Interviewer: The target is spermidine N(1)-acetyltransferase from unclassified Chloroflexota: MYYNGKLIRLRPPEAEDVPLFVHWLSNPELRYYVTVRYISEALERRWFEGLVPSTGGAAPDRLHFVIETLEGAQPIGVIGLDGINWRDRNAEFGIIIGDPDFWGKGFGSDALLAILNVGFCWFNLHRIFLHVVGENTRAIRAYEKCGFKHEGRLRDAVFIDGAYHDLLLMSVLAEEFINTP

The starting binder is: SEAAERAREQMAQAAENAEYFKGHYAEQDPALREFLQILIETDGKPTKEQIRRILKKTRNPFLKRLLKAVLQ

The predicted pose of the binder on its target:
Amino acid sequence: MYYNGKLIRLRPPEAEDVPLFVHWLSNPELRYYVTVRYISEALERRWFEGLVPSTGGAAPDRLHFVIETLEGAQPIGVIGLDGINWRDRNAEFGIIIGDPDFWGKGFGSDALLAILNVGFCWFNLHRIFLHVVGENTRAIRAYEKCGFKHEGRLRDAVFIDGAYHDLLLMSVLAEEFINTP
Amino acid sequence: SEAAERAREQMAQAAENAEYFKGHYAEQDPALREFLQILIETDGKPTKEQIRRILKKTRNPFLKRLLKAVLQ
Repeated sequence: MYYNGKLIRLRPPEAEDVPLFVHWLSNPELRYYVTVRYISEALERRWFEGLVPSTGGAAPDRLHFVIETLEGAQPIGVIGLDGINWRDRNAEFGIIIGDPDFWGKGFGSDALLAILNVGFCWFNLHRIFLHVVGENTRAIRAYEKCGFKHEGRLRDAVFIDGAYHDLLLMSVLAEEFINTP
Repeated sequence: SEAAERAREQMAQAAENAEYFKGHYAEQDPALREFLQILIETDGKPTKEQIRRILKKTRNPFLKRLLKAVLQ
């Protein structure tokens, strides 16, 4: 899938992207944003290979895309849907903006709106949800602005740098998703 | 109108990805599947009658909103 937002394009991941994924996930500042970690090229390549179906029969339950800038075609992150239940029309959302130069500048929010449009309009999903570390106030505010609602707090759900942290559960329903520029 | 122009742009981008979306759509929406097929067959330029036919069938609120905007 090649799908444009206003600042970014979502494109299929390629094998050549894997070293860049490893580089991003090696950044300790990203650990508070990532609930699943792949810290070696071998592990990250296995994750990438899991995105390519060995057959073409069934719709996959995991779809991930590289976030690329429209200006300059620069890969800056990964976004996707996991645990896709096509019957219940439900999926978990995840995003990594790997390049800190692109944090807080609207690229993440543009990518989020793009995947929500695809998920709700073209995949006909009903519900998209996420987990976010409770200390990640920037991401929480961005999700609230995109219409995500709080559903719960998972106490001591993740262990990061020698301490337990809560995960917040947030979601948005298809009818709650507002058309935004 | 601006809303109608945005809807046509979104429909054009859906047409570019229609084979992909058709392979990953939820099974419960035959009207969405039919619309994606129309986008493939018409190269992203469905007739107003084709749009009205889908609009009458669909229960997908985003597809309804999109198609109503395109018809304006």

Designer: All structures and binding effects here are computed predictions, not measurements.

Interviewer: The first step is Gln10Glu + Ala26Pro. The binder's Gln10, in helix 1, hydrogen-bonds to target Asn117, while loop residue Ala26 has no stable contact. What happens?

Designer: Computed binding goes up, making this the current lead. Glu10 hydrogen-bonds to target Tyr3, Asn117 and Trp122, and Pro26 rests against target Ala59 and Trp86. The carboxylate's hydrogen bonds and proline's nonpolar ring could both contribute.

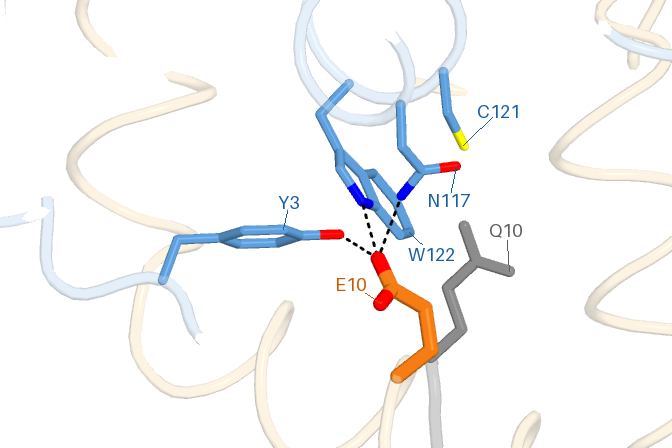
Gln10Glu near Tyr3, Asn117 and Trp122, with the old side chain gray, the new one orange and target residues blue. Each close-up shows one of several predicted models, with close polar atoms joined by dashes; the text counts only contacts that most of the models share.

Interviewer: Next is Glu27Asp + Leu66Asn. Loop residue Glu27 grazes target Trp86, and Leu66, in helix 4, lies against target Trp122.

Designer: Predicted affinity decreases sharply, and no reliable binding position emerges. Polar asparagine is probably a poor partner for that tryptophan, though Asp27 may share responsibility.

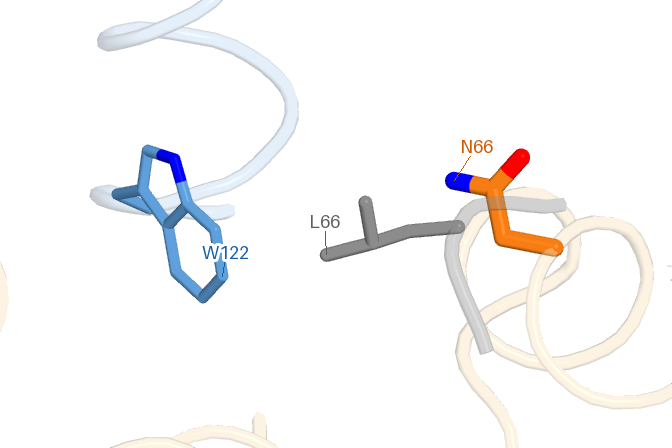
Leu66Asn beside target Trp122.

Interviewer: What about Glu10Arg + Leu63Tyr? Glu10 has its three hydrogen-bond partners, and Leu63, in helix 4, touches target Trp122.

Designer: The predicted effect is strongly negative, leaving the binder's placement uncertain. Arginine reverses the charge and cannot accept those hydrogen bonds, while tyrosine may crowd the tryptophan.

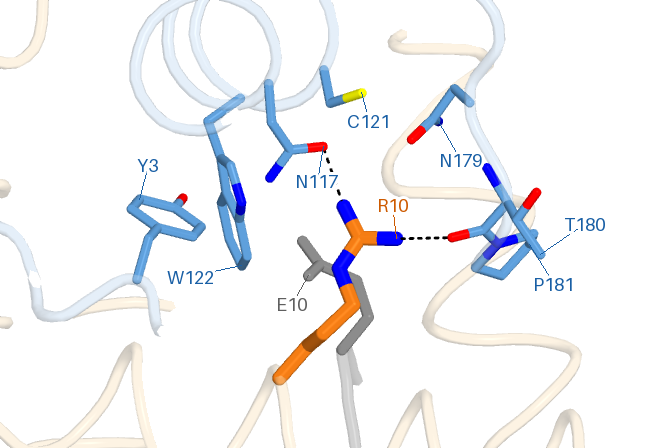
Glu10Arg near target Tyr3, Asn117 and Trp122.

Interviewer: And Asn60Tyr + Phe62Tyr? Loop residue Asn60 hydrogen-bonds to target Asn124 and the backbone of Phe120 and Cys121. Phe62, in helix 4, contacts target Phe120, Cys121, Ala174, Phe177 and Ile178.

Designer: This variant is predicted to bind more weakly. Tyr60 keeps the hydrogen bonds, but Tyr62 touches only Cys121. Its hydroxyl may suit that nonpolar patch poorly.

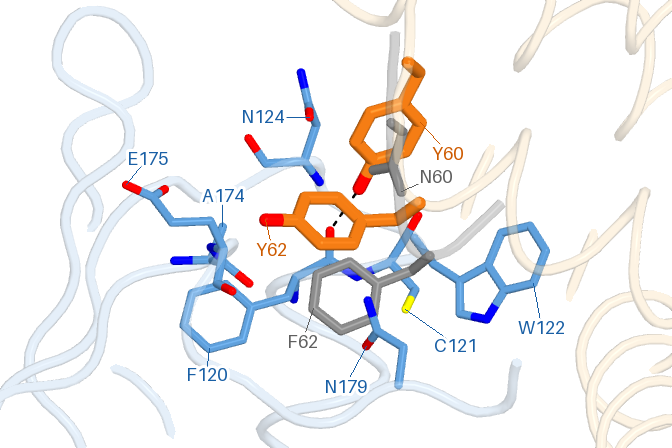
Asn60Tyr + Phe62Tyr near target Phe120, Cys121, Asn124 and Ala174.

Interviewer: Then comes Glu10Asp + Leu63Ser, replacing the binder's link to target Tyr3, Asn117 and Trp122, and a leucine against Trp122.

Designer: Computed binding goes down steeply, with no dependable arrangement of the complex. Aspartate keeps the charge but may fall short, and serine offers little nonpolar surface.

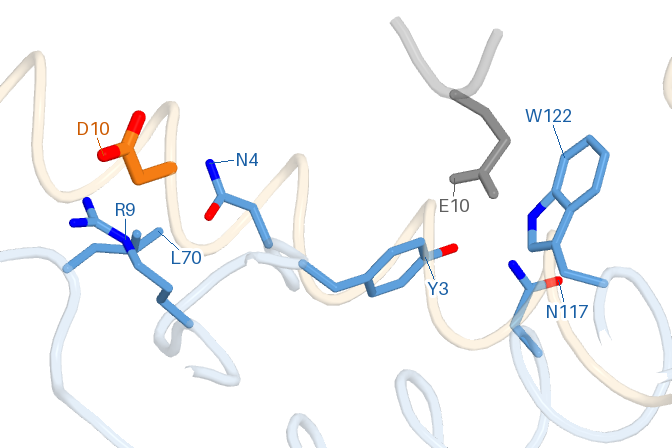
Glu10Asp near target Tyr3, Asn117 and Trp122.

Interviewer: How about Glu10Val + Asn60Tyr + Phe62Val? These positions hold the three-way polar link, the bonds around target Asn124, and the contact with the Phe120 patch.

Designer: Predicted affinity decreases greatly. Val10 touches target Trp122 but forms no hydrogen bonds, a plausible cost. Tyr60 bonds to the backbone of target Phe120 and Leu125, Val62 meets Cys121, Ala174 and Ile178, and the binder's Leu63 loses Trp122.

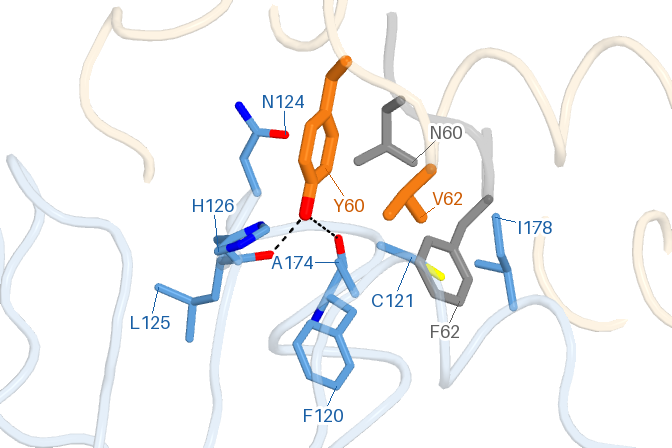
Asn60Tyr + Phe62Val near target Phe120, Cys121, Leu125 and Ile178.

Interviewer: Now Glu10Asn + Gln13Glu. One helical turn from Glu10 and its hydrogen bonds, Gln13 lies against target Tyr3 and Asn4, bonding to the latter's backbone.

Designer: The predicted effect is large and negative, although the hydrogen bonds survive at both positions. Asn10 no longer packs against Tyr3, and the binder's Pro26 loses target Trp86. These changes hardly explain so large a drop; moving the charge may matter.

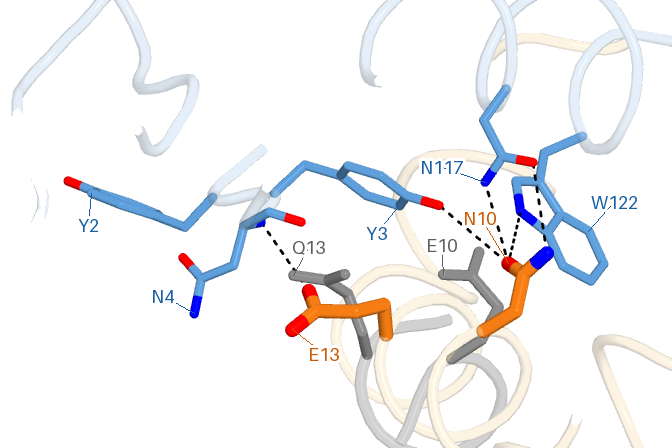
Glu10Asn + Gln13Glu near target Tyr3, Asn4, Asn117 and Trp122.

Interviewer: What of Tyr25Met + Phe62Val? Loop residue Tyr25 has no lasting contact, while Phe62 covers the target's Phe120 patch.

Designer: The design is predicted to bind much more tightly and becomes the current lead. Met25 reaches target Trp86 and Phe123, and Val62 retains Phe120, Cys121 and Phe177. The binder's Leu39 gains target Trp122, and its Pro61 gains Ala174 and Glu175. Flexible methionine plausibly fits against the aromatic rings, while valine may let neighbors settle closer. Val62 also appeared in a losing combination, so context matters.

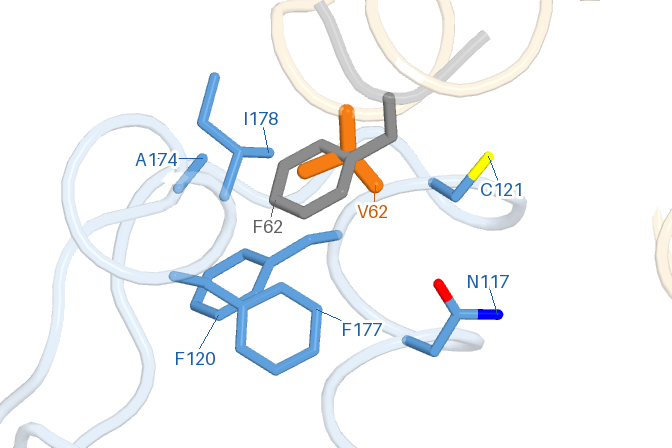
Phe62Val near target Phe120, Cys121 and Phe177.

Interviewer: Next, Arg6Gln + Gln13Tyr, both in helix 1. Arg6 makes no steady contact, and Gln13 sits against target Tyr3 and Asn4.

Designer: Computed binding goes down a long way. Gln6 remains unengaged. Tyr13 keeps both neighbors, but its hydrogen bond to Asn4 no longer involves the backbone, and the binder's Met25 loses target Trp86. The bulky ring may nudge the binder out of position.

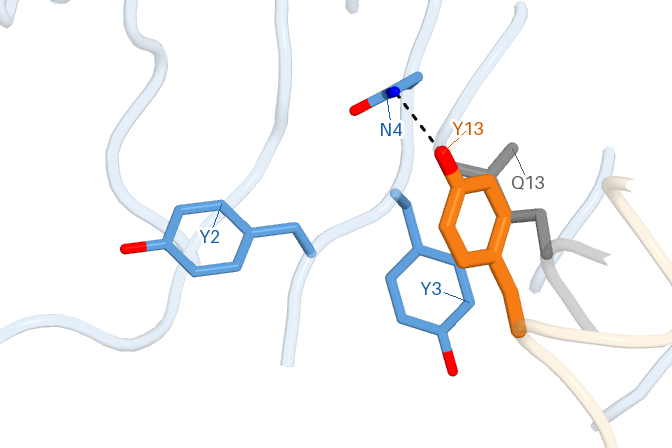
Gln13Tyr near target Tyr2, Tyr3 and Asn4.

Interviewer: And Gln13Arg + Ala14Pro? Gln13 bonds to the target's Asn4 backbone, and Ala14 touches target Trp122.

Designer: Predicted affinity decreases markedly, and the model cannot place the binder with confidence. Proline lacks a backbone amide hydrogen and probably disrupts helix 1, though arginine could also contribute.

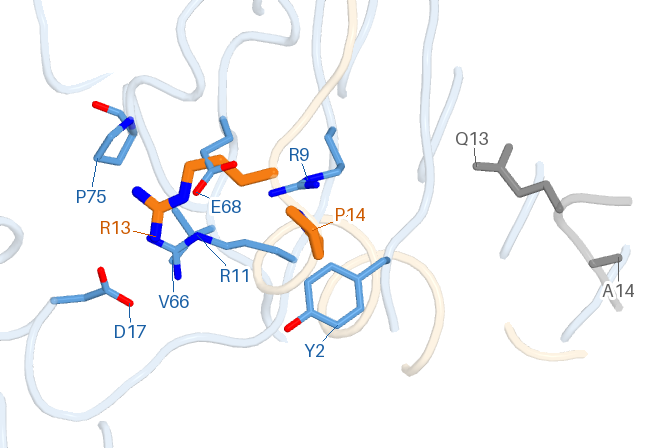
Gln13Arg + Ala14Pro with target Tyr2, Arg9 and Arg11.

Interviewer: Consider Tyr20Phe + Leu63Gly. Tyr20, in helix 1, contacts target Met1, Phe65 and Phe123, while Leu63 contacts Cys121 and Trp122.

Designer: This pair is predicted to bind far more weakly. The binder shifts, and neither new residue holds a contact. Glycine removes a nonpolar side chain and may loosen helix 4, but the missing tyrosine hydroxyl could matter too.

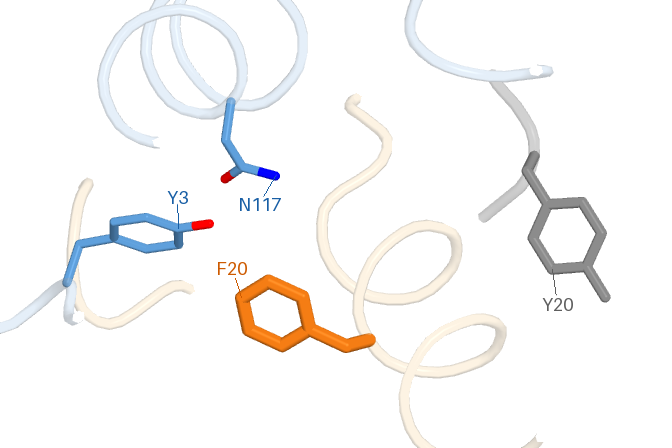
Tyr20Phe with target Tyr3 and Asn117.

Interviewer: What about Met11Phe + Asp43Gly + Val70Ala? They sit in helix 1, a loop and helix 4, respectively, and none steadily touches the target.

Designer: The predicted effect is positive, and this becomes the current lead. The new residues also stay off the target, but the binder's Arg65 gains a hydrogen bond to the backbone of target Phe177. An adjustment within the binder's fold is possible; the contacts do not reveal which substitution helps.

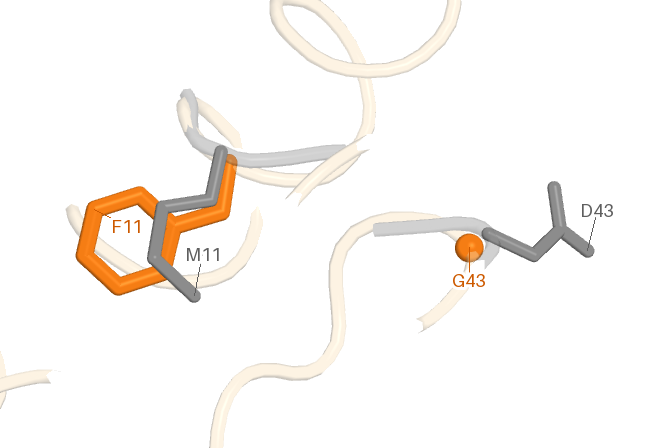
Met11Phe + Asp43Gly, with no target residue close enough to draw.

Interviewer: Then Glu10Thr + Phe35Tyr. Glu10 still bonds to target Tyr3, Asn117 and Trp122, and Phe35, in helix 2, leans on Trp122.

Designer: Computed binding goes down heavily, with no trustworthy placement. Threonine may be too short to bridge those partners, and tyrosine brings a hydroxyl into nonpolar surroundings.

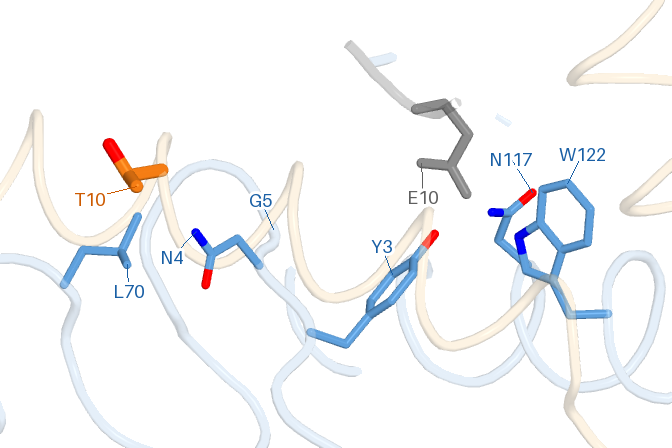
Glu10Thr near target Tyr3, Asn117 and Trp122.

Interviewer: How does Gln28Arg + Phe35Met fare? Loop residue Gln28 bonds to the target's Trp86 backbone and touches its Arg89, while Phe35 meets Trp122.

Designer: Predicted affinity is essentially unchanged, so the current lead stays. Arg28 only brushes target Arg87, and Met35 only skims Trp122. The binder's Asp29 gains contact with target Asn124, which may compensate, or the original contacts may be dispensable.

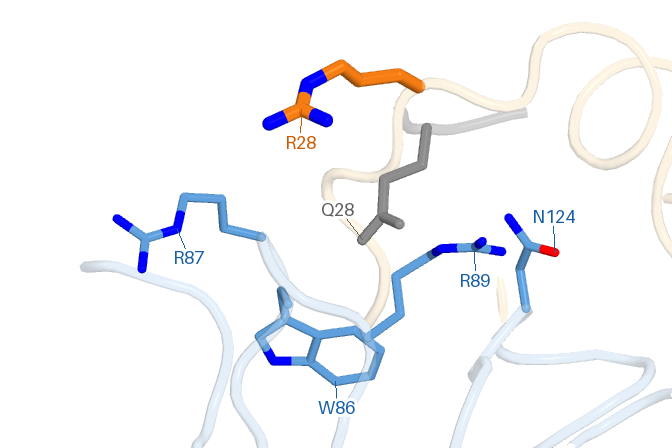
Gln28Arg near target Trp86, Arg87 and Arg89.

Interviewer: Now Leu36Val + Arg65Val. Leu36, in helix 2, touches target Trp122, and Arg65, in helix 4, bonds to the target's Phe177 backbone.

Designer: The predicted effect is negative. Val36 still reaches Trp122, while Val65 trades the hydrogen bond for contact with target Ile178. That trade may be costly, and valine also favors helices less than either original residue.

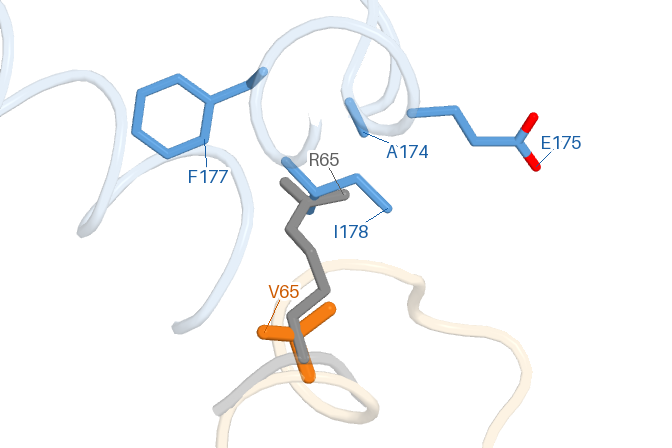
Arg65Val near target Phe177 and Ile178.

Interviewer: And Ala14Trp + Asn60Trp? Ala14 sits against target Trp122, and Asn60 bonds to target Phe120, Cys121 and Asn124.

Designer: Predicted affinity decreases steeply, and the complex has no convincing arrangement. Either large ring could clash where a small residue fitted.

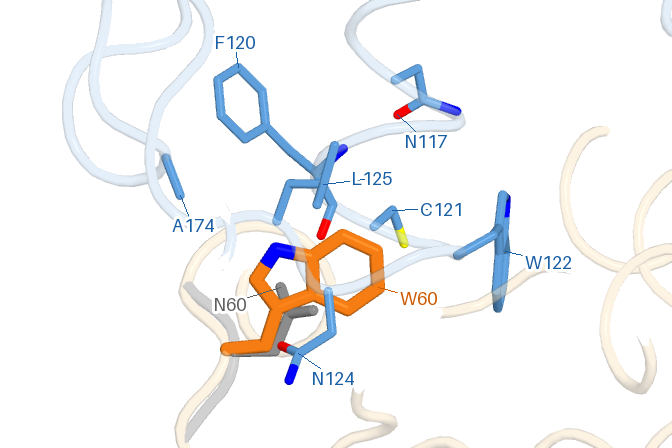
Asn60Trp near target Phe120, Cys121 and Asn124.

Interviewer: What about Phe21Asp + Phe35Tyr? Phe21, in helix 1, nestles among target Met1, Val118, Trp122 and Phe123, and Phe35 also touches Trp122.

Designer: The variant is predicted to bind much more weakly, and its position is unresolved. Burying a charge among nonpolar residues is probably costly, although Tyr35 has now appeared in two large losses.

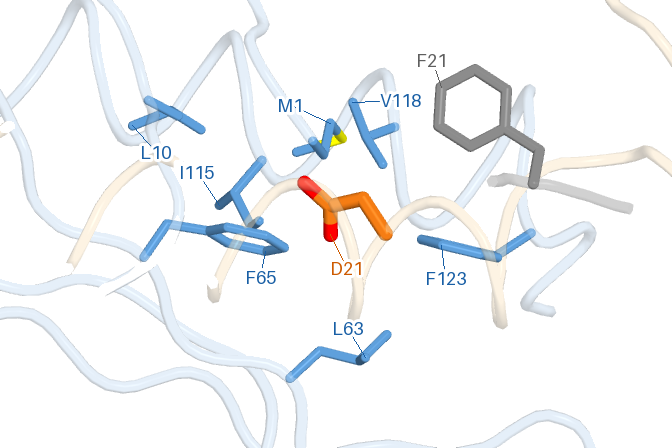
Phe21Asp near target Met1, Val118 and Phe123.

Interviewer: Which design comes out best overall?

Designer: The one carrying Gln10Glu + Met11Phe + Tyr25Met + Ala26Pro + Asp43Gly + Phe62Val + Val70Ala. Its interface is modelled confidently, and it is predicted to bind much more tightly than the starting binder.

Its sequence is: SEAAERAREEFAQAAENAEYFKGHMPEQDPALREFLQILIETGGKPTKEQIRRILKKTRNPVLKRLLKAALQ

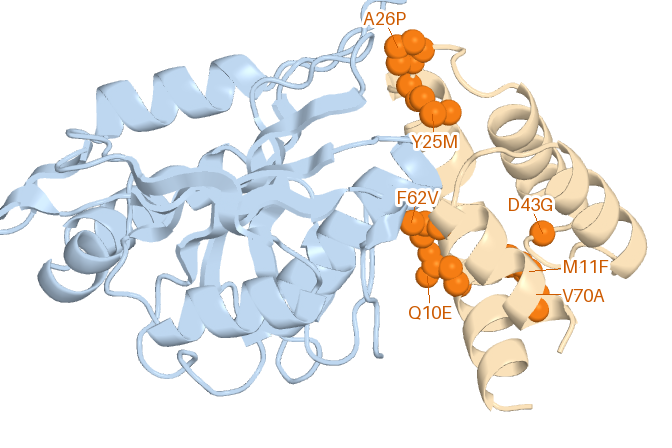
The final complex, with the target pale blue, the binder pale orange and substituted side chains as orange spheres.

Interviewer: So what does this target want from a binder?

Designer: The predictions favor nonpolar side chains around target Trp122, supplied by the binder's Ala14, Phe21, Phe35, Leu36, Leu39, Leu63 and Leu66, with methionine apparently tolerated at 35. They also favor Tyr20, Met25 and Pro26 across the target's Phe123 and Trp86 region, and compact Val62 against its Phe120 and Cys121.

The preferred polar anchors are the binder's Glu10, bridging target Tyr3, Asn117 and Trp122, and its Gln13, Asn60 and Arg65, which bond to the target's backbone.

Because substitutions came in groups, individual effects remain inferences. Still, the predictions argue against replacing Glu10 or Gln13, adding bulk at binder positions 14 or 60, putting proline inside helix 1, or placing polar or charged groups in the nonpolar cluster around target Trp122.